User: The target is CsoR, a bacterial copper-sensing transcriptional repressor. The site is a helical surface mixing hydrophobic and charged residues.

Target: MSTKAAHGRRFQGLAPRAKEEILARLRSIEGHVRGVLRMVEEDAYCIDVLKQTKAIQSALDRVNAMLLDRHLHHCVTTAIRSEDPRERERVIAELLDVFQAGGGPR

Starting minibinder, 94 residues: MSIREQVEEIKEDAKEAFEKGDEEKIEEVAEAQLEVGKQEPDLDERIDLYSRISDFLYEQAMEAESEELFSAIQNVMLLFAIKFAIGVVEELDA

Computed backbone of the complex, before any changes:
């Protein structure tokens, strides 16, 4: 016997296909990082290493965009439909924390 | 013209701005959508409009040709969600 409210708030952000796409991207990033590790071990030119770490950052930013899209669509709309004002305030605080923690531009 | 139709028209007009990478226009589009959405009295429909606009911004971000444009659209998405949520909560709790 489960309550819809508790379960829904924790798990409705990720459909199986979206999770698989995020995992595939993260596995690709993992391999990319291993490649950069080898470049440094082999004394690769510093600028070449920097280009690779910048590419990794860009790939992570895409994963972050996928996570943000799922989170905003699910959590914001579900919490706003909640009849509990404290839950609505909690979601707003969470969004502000994401924005202040570097979700926005510097 | 219906509120939903206004949202779609603004979205259609903005596609050219996204193709050109016009960051100022992208921000204007998002603000215009928030103002149109405030006219919708039905909360379920207002949430649906938000979701459609958020999905559109996401698609544009993933198609962005530069990291600068990608980052700008991401910031617009987050700010859009925050302004939407705060606006609705203020109306419900007022």
């Amino acid at each position: 016997m489960s309550t819809k409210a508790a379960h829904g708030r924790r798990f409705q952000g990720l459909a199986p296909r979206a999770k698989e796409e995020i995992l595939a991207r993260l596995r690709s990033i993992e391999g990319h990082v291993r490649g950069v590790l080898r470049m440094v071990e082999e004394d690769a030119y510093c600028i070449d290493v920097l280009k690779q770490t910048k590419a990794i950052q860009s790939a992570l930013d895409r994963v972050n965009a996928m996570l943000l899209d799922r989170h905003l669509h699910h959590c914001v709309t579900t919490a706003i439909r909640s009849e509990d004002p404290r839950e609505r305030e909690r979601v707003i605080a969470e969004l502000l924390d994401v924005f202040q923690a570097g979700g926005g531009p510097r | 013209m219906s509120i939903r139709e206004q949202v779609e028209e603004i979205k259609e007009d903005a596609k050219e701005a996204f193709e050109k990478g016009d960051e100022e226009k992208i921000e204007e589009v998002a603000e215009a959508q928030l103002e149109v959405g405030k006219q919708e009295p039905d909360l379920d429909e207002r949430i649906d409009l938000y979701s459609r606009i958020s999905d559109f911004l996401y698609e544009q971000a993933m198609e962005a040709e530069s990291e600068e444009l990608f980052s700008a659209i991401q910031n617009v998405m987050l700010l859009f969600a925050i302004k939407f949520a705060i606006g609705v909560v203020e109306e419900l709790d007022a």

Reply: Every structure and outcome here is computed, not measured, with effects judged by comparing predicted interfaces. Each trial mutates the parent, the best binder so far. Mutated residues are the binder's, and their contact partners are the target's.

User: On binder helix 4, Asn75 touches Pro105 and Met77 touches Asp69. How would Asn75 to Glu with Met77 to Asp fare?

Reply: Likely on par with the parent, which stays. Glu75 only grazes the target's tail and Asp77 sits near the like-charged Asp69, suggesting neither original contact is crucial.

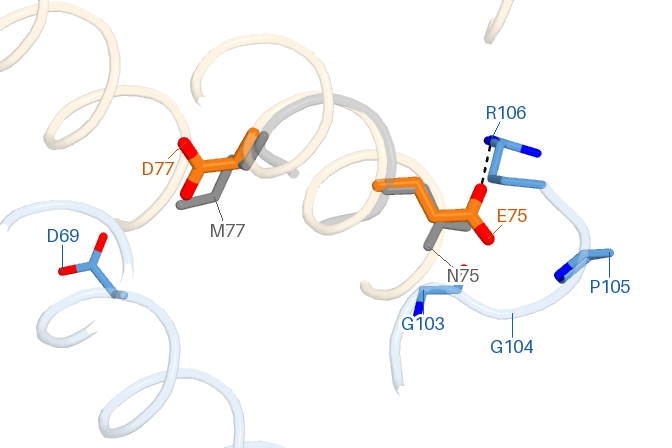
Asn75 to Glu and Met77 to Asp near Asp69 and Pro105, with old side chains gray, new ones orange and target residues blue. These views use one predicted model apiece and draw its polar contacts as dashes; some don't hold up in repeat predictions, and the text doesn't count them.

User: Asp55 on helix 3 lies near Asp69. On helix 4, Glu67 bonds with Ser58 and Arg62, and Leu92 touches Arg88. Assess whether Asp55 to Ala, Glu67 to Asp and Leu92 to Ile damage binding.

Reply: They don't; predicted binding is stable, and the parent stays. Ala55 loses contact and Ile92 makes little, but Asp67 keeps the hydrogen bond and salt bridge, so a shorter acid seems sufficient.

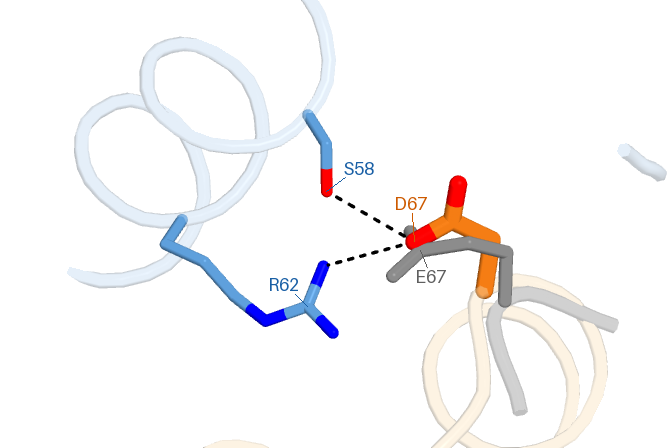
Glu67 to Asp beside target Ser58 and Arg62.

User: Tyr50 rests on Val76, Ser51 grazes His73, and Ala85 skims Ile80 and nearby hydrophobic residues. Do Tyr50 to Phe, Ser51 to Lys and Ala85 to Leu make the binder stick better?

Reply: Yes, predicted binding improves, and this becomes the parent. Phe50 keeps Val76, Lys51 lies against His73, and Leu85 reaches Ile80, Val91 and Ile92. Leucine plausibly fills space that alanine leaves empty, though its contribution isn't isolated.

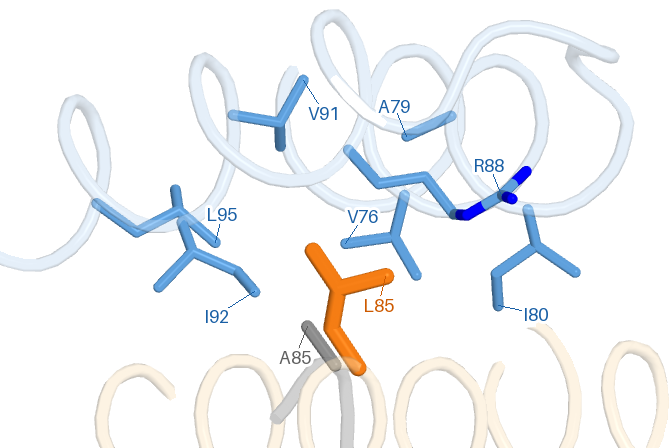
Ala85 to Leu among target Ile80, Val91 and Ile92.

User: Tyr58 covers Ala65, Met66 and Asp69, while Ala81 meets Leu72. Rate Tyr58 to Arg with Ala81 to Phe: helps, hurts or neutral?

Reply: Hurts, by prediction. Arg58 forms a salt bridge with Asp69 but approaches the target's Arg70, and Phe81 adds Leu95. Charge repulsion, lost tyrosine packing or crowding at 81 may outweigh those gains.

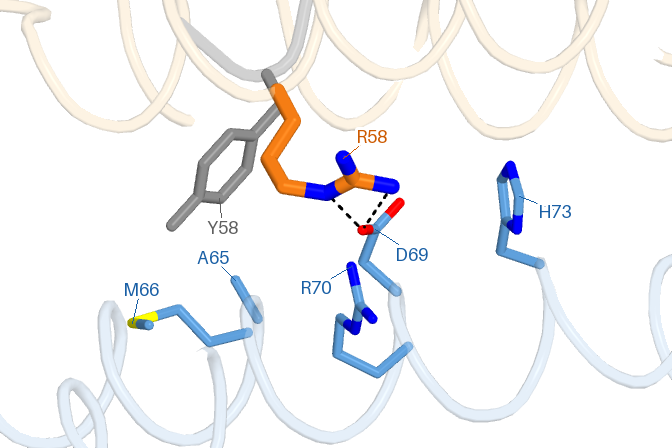
Tyr58 to Arg near target Met66, Asp69 and Arg70.

User: Phe50 touches Val76, Asp55 now hydrogen-bonds to His73, and Glu67 holds Ser58 and Arg62. Are Phe50 to Met, Asp55 to Leu and Glu67 to Val expected to increase affinity?

Reply: No; a large decrease is expected. The binder cannot be placed reliably, so its contacts are unknown. Replacing two hydrogen-bonding acids with hydrocarbon side chains is a possible cause.

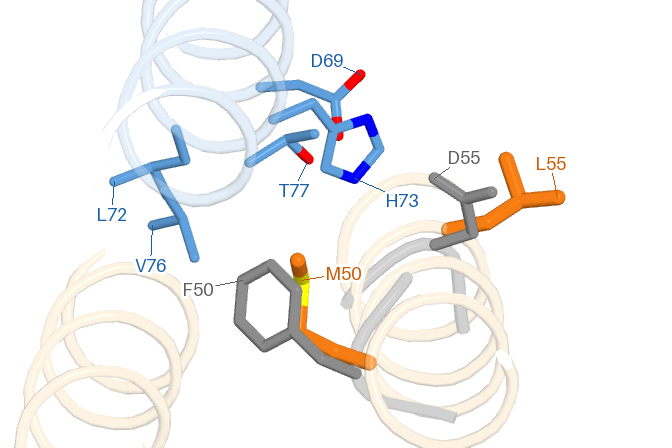
Phe50 to Met and Asp55 to Leu near target His73 and Val76.

User: Leu43 and Ile47 both touch Ile80, and Ile47 also meets Thr77. How would Leu43 to Gln and Ile47 to Tyr fare, along with Glu67 to Lys opposite Arg62?

Reply: Likely far worse than the parent. Tyr47 hydrogen-bonds to Thr77, but Gln43 nearly loses Ile80, and Lys67 trades Ser58 and Arg62 for a salt bridge with Asp61. That trade and thinner packing around Ile80 may both cost.

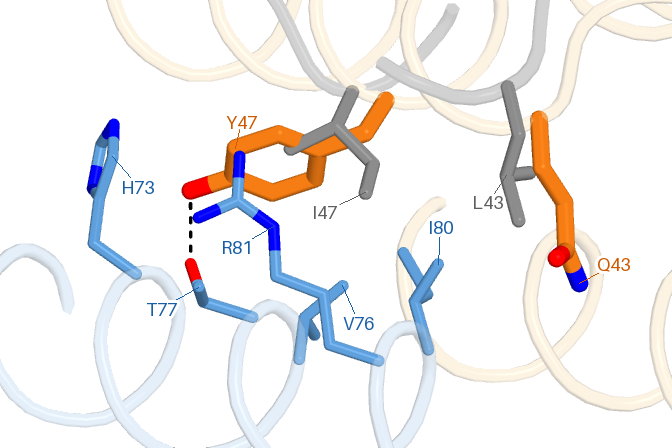
Ile47 to Tyr and Leu43 to Gln near target Thr77 and Ile80.

User: Loop residue Ala64 brushes Arg62, Leu78 sits against Leu95, Val98 and Phe99, and Ile86 meets Ile92. Assess whether Ala64 to Val, Leu78 to Met and Ile86 to Leu damage binding.

Reply: They do; modelled binding suffers. Val64 makes a backbone hydrogen bond with Arg62, Met78 swaps Leu95 for Leu68, and Leu86 keeps Ile92. These contacts don't explain the decline.

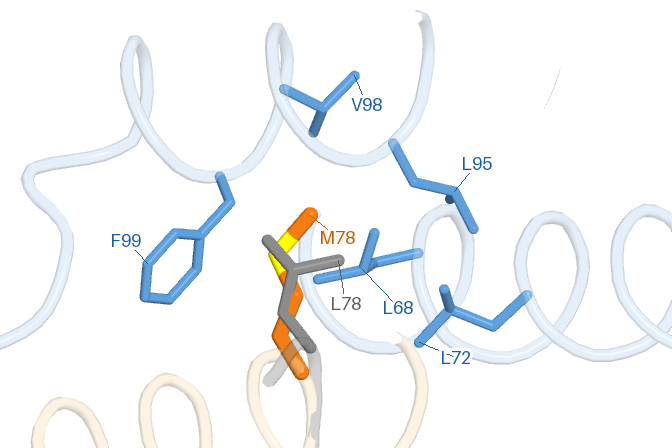
Leu78 to Met among target Leu68, Val98 and Phe99.

User: Phe70 lies across Asp61, Arg62 and Ala65, Leu78 faces the Phe99 patch, and Asp93 pairs with Arg88. Do Phe70 to Trp, Leu78 to Lys and Asp93 to Glu tighten binding?

Reply: No, predicted binding is much worse, with no dependable placement of the binder. Burying lysine's charge in a hydrophobic patch is a likely problem, though tryptophan's bulk could also contribute.

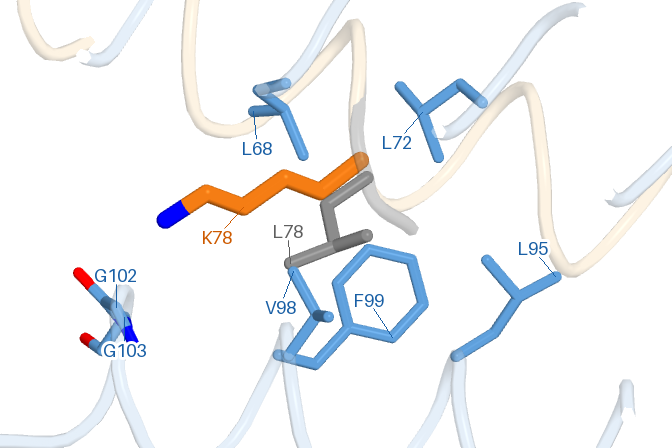
Leu78 to Lys with target Leu95, Val98 and Phe99.

User: Lys51 rests on His73, while Met77 only brushes Asp69 and Leu72. Rate Lys51 to Leu with Met77 to Lys.

Reply: Neutral in the predictions, so the parent stays. Leu51 touches His73 and Thr77, and Lys77 forms a salt bridge with Asp69. The cost of pulling charges from water may cancel that attraction.

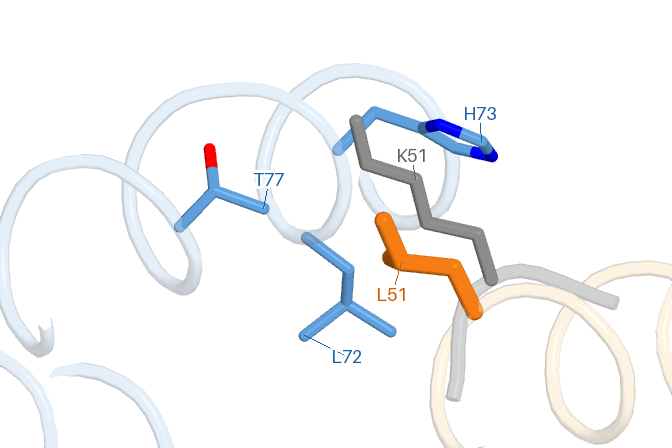
Lys51 to Leu beside target His73 and Thr77.

User: On helix 3, Asp55 bonds to His73 near Asp69, and Met62 leans on Arg62. Are Asp55 to Leu and Met62 to Gln expected to raise affinity?

Reply: No; a large drop is expected. Both new side chains make only glancing contact. Lost methionine packing or the lost hydrogen bond could matter, although an earlier parent tolerates alanine at 55.

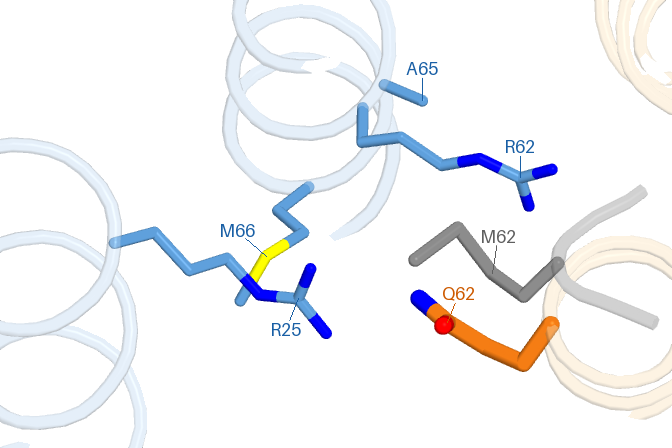
Met62 to Gln near target Arg25, Arg62 and Met66.

User: Ser54 on helix 3 hardly reaches Asp69, Leu72 and His73, and Leu79 on helix 4 touches Phe99. How would Ser54 to Ile with Leu79 to Asp fare?

Reply: Likely better than the parent, and both carry forward. Ile54 settles against Leu72, Asp79 still touches Phe99, and binder Met77 and Leu78 gain contact with Leu68. Fuller hydrophobic packing may explain it, but neither mutation is tested alone.

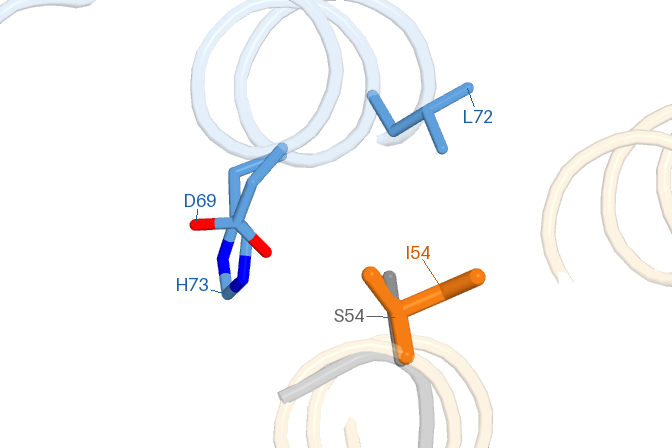
Ser54 to Ile beside target Asp69, Leu72 and His73.

User: Gln33 on helix 2 has no lasting target contact, and Ile86 touches Ile92. Assess whether Gln33 to Leu and Ile86 to Lys damage binding.

Reply: They don't; predicted binding improves, giving a new parent. Leu33 stays off the interface and Lys86 keeps Ile92. Nearby, binder Leu85, Val89 and Leu92 pick up Cys75, Ala79 and Ile80 respectively, while other contacts lapse. Helix 4 may seat differently, but the cause is unclear.

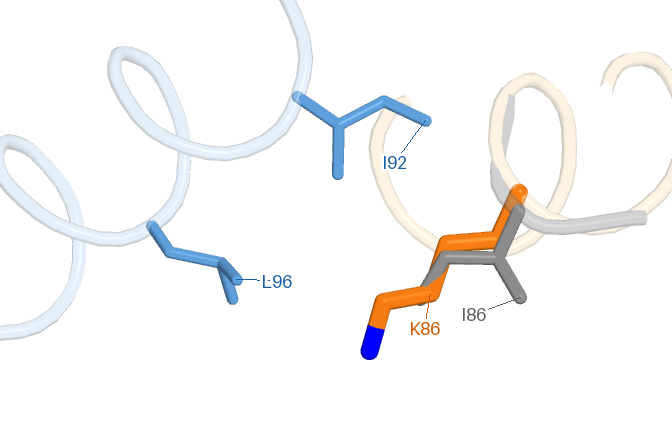
Ile86 to Lys near target Ile92 and Leu96.

User: Phe50 contacts Leu72 and Val76, and Leu78 contacts Leu68, Val98 and Phe99. Do Phe50 to Trp and Leu78 to His make the binder stick better?

Reply: No, they make computed binding far worse. Trp50 keeps both partners, but His78 loses Val98. A polar ring probably suits this greasy patch poorly.

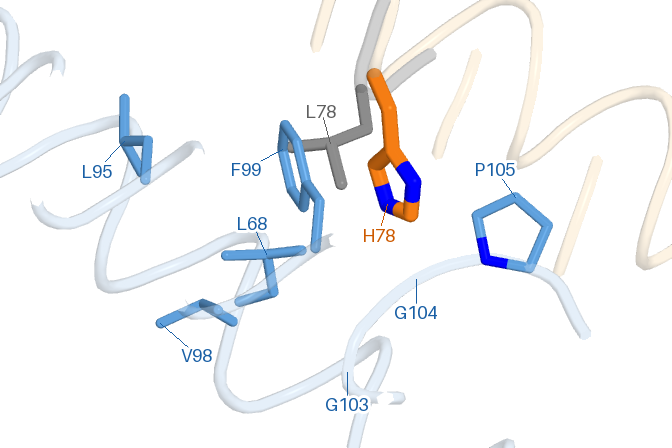
Leu78 to His among target Leu68, Val98 and Phe99.

User: Ile47 touches Val76, Ile80 and Arg81; Tyr58 covers Ala65, Met66 and Asp69; Met77 meets Leu68. Rate Ile47 to Phe, Tyr58 to Leu and Met77 to Trp together.

Reply: The set is predicted to hurt. Phe47 keeps its partners and Trp77 adds Asp69 and Leu72, but Leu58 loses Met66, and binder Phe70 and Gln74 leave Ala65. The bigger rings may displace neighboring packing.

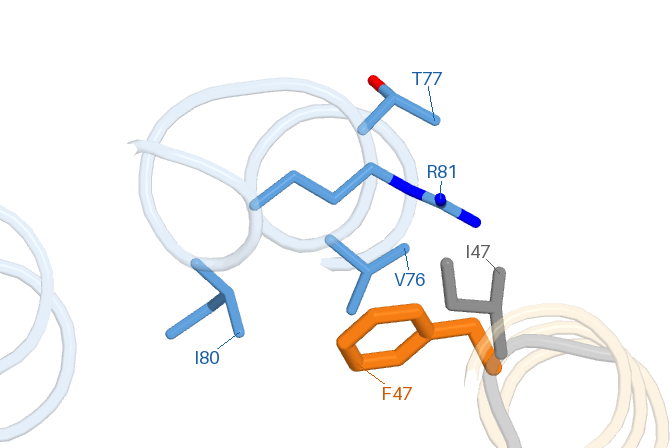
Ile47 to Phe beside target Val76, Ile80 and Arg81.

User: Leu78 occupies the patch around Val98, and Ala81 faces Leu72. Are Leu78 to Phe and Ala81 to His expected to increase affinity?

Reply: No; a steep decrease is expected. Phe78 adds Leu72 and His81 adds Val76, yet binder Ile47, Phe50 and Lys51 each lose one of those same residues. Extra bulk on helix 4 may push helix 3 aside.

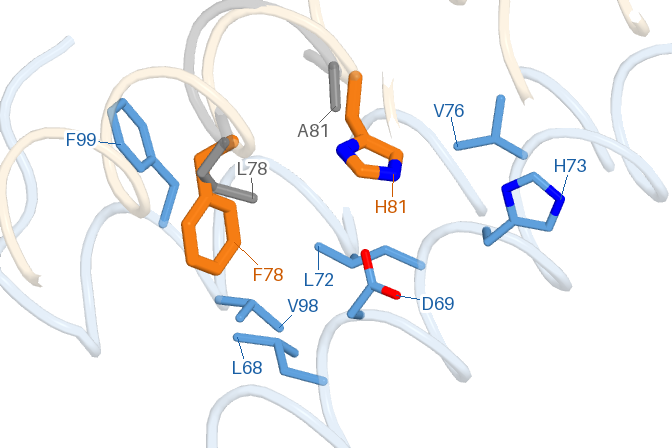
Leu78 to Phe and Ala81 to His near target Leu72, Val76 and Phe99.

User: Ile54 touches Leu72, and Glu67 bonds with Ser58 and Arg62. How would Ile54 to Leu with Glu67 to Ser fare?

Reply: Likely far worse than the parent. Leu54 keeps Leu72, but Ser67 loses the salt bridge and scarcely reaches Ser58. The missing acid is a plausible cause, though leucine's different shape may contribute.

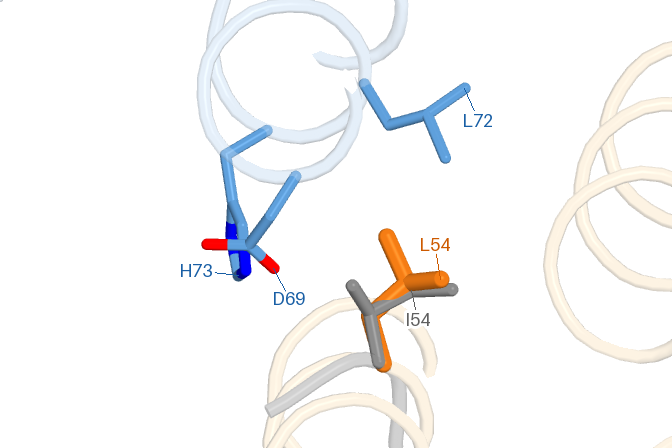
Ile54 to Leu beside target Leu72 and His73.

User: Which design comes out best?

Reply: The one combining Gln33 to Leu, Tyr50 to Phe, Ser51 to Lys, Ser54 to Ile, Leu79 to Asp, Ala85 to Leu and Ile86 to Lys. It is predicted to bind far better than the start, with a confidently modelled interface.

Its sequence: MSIREQVEEIKEDAKEAFEKGDEEKIEEVAEALLEVGKQEPDLDERIDLFKRIIDFLYEQAMEAESEELFSAIQNVMLDFAIKFLKGVVEELDA

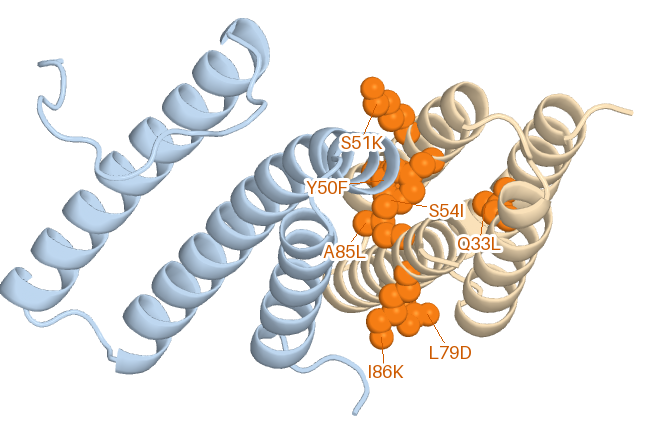
The final complex, with the target pale blue, the binder pale orange and side chains that differ from the start as orange spheres.

User: What does this target want from a binder?

Reply: The predictions favor well-fitted hydrophobic side chains on helices 3 and 4. Binder Phe50, Ile54 and a small Ala81 surround target Leu72, Leu78 meets Leu68, Val98 and Phe99, and Leu43, Ile47 and Leu85 cover the stretch from Cys75 to Ile80. Around that core, they favor keeping binder Tyr58, Met62 and Phe70, plus an acid at 67 for target Ser58 and Arg62.

They disfavor replacing Leu78, enlarging Ala81, removing the acid at 67 or putting leucine at 55. Because the mutations come in groups, each single-position preference remains an inference.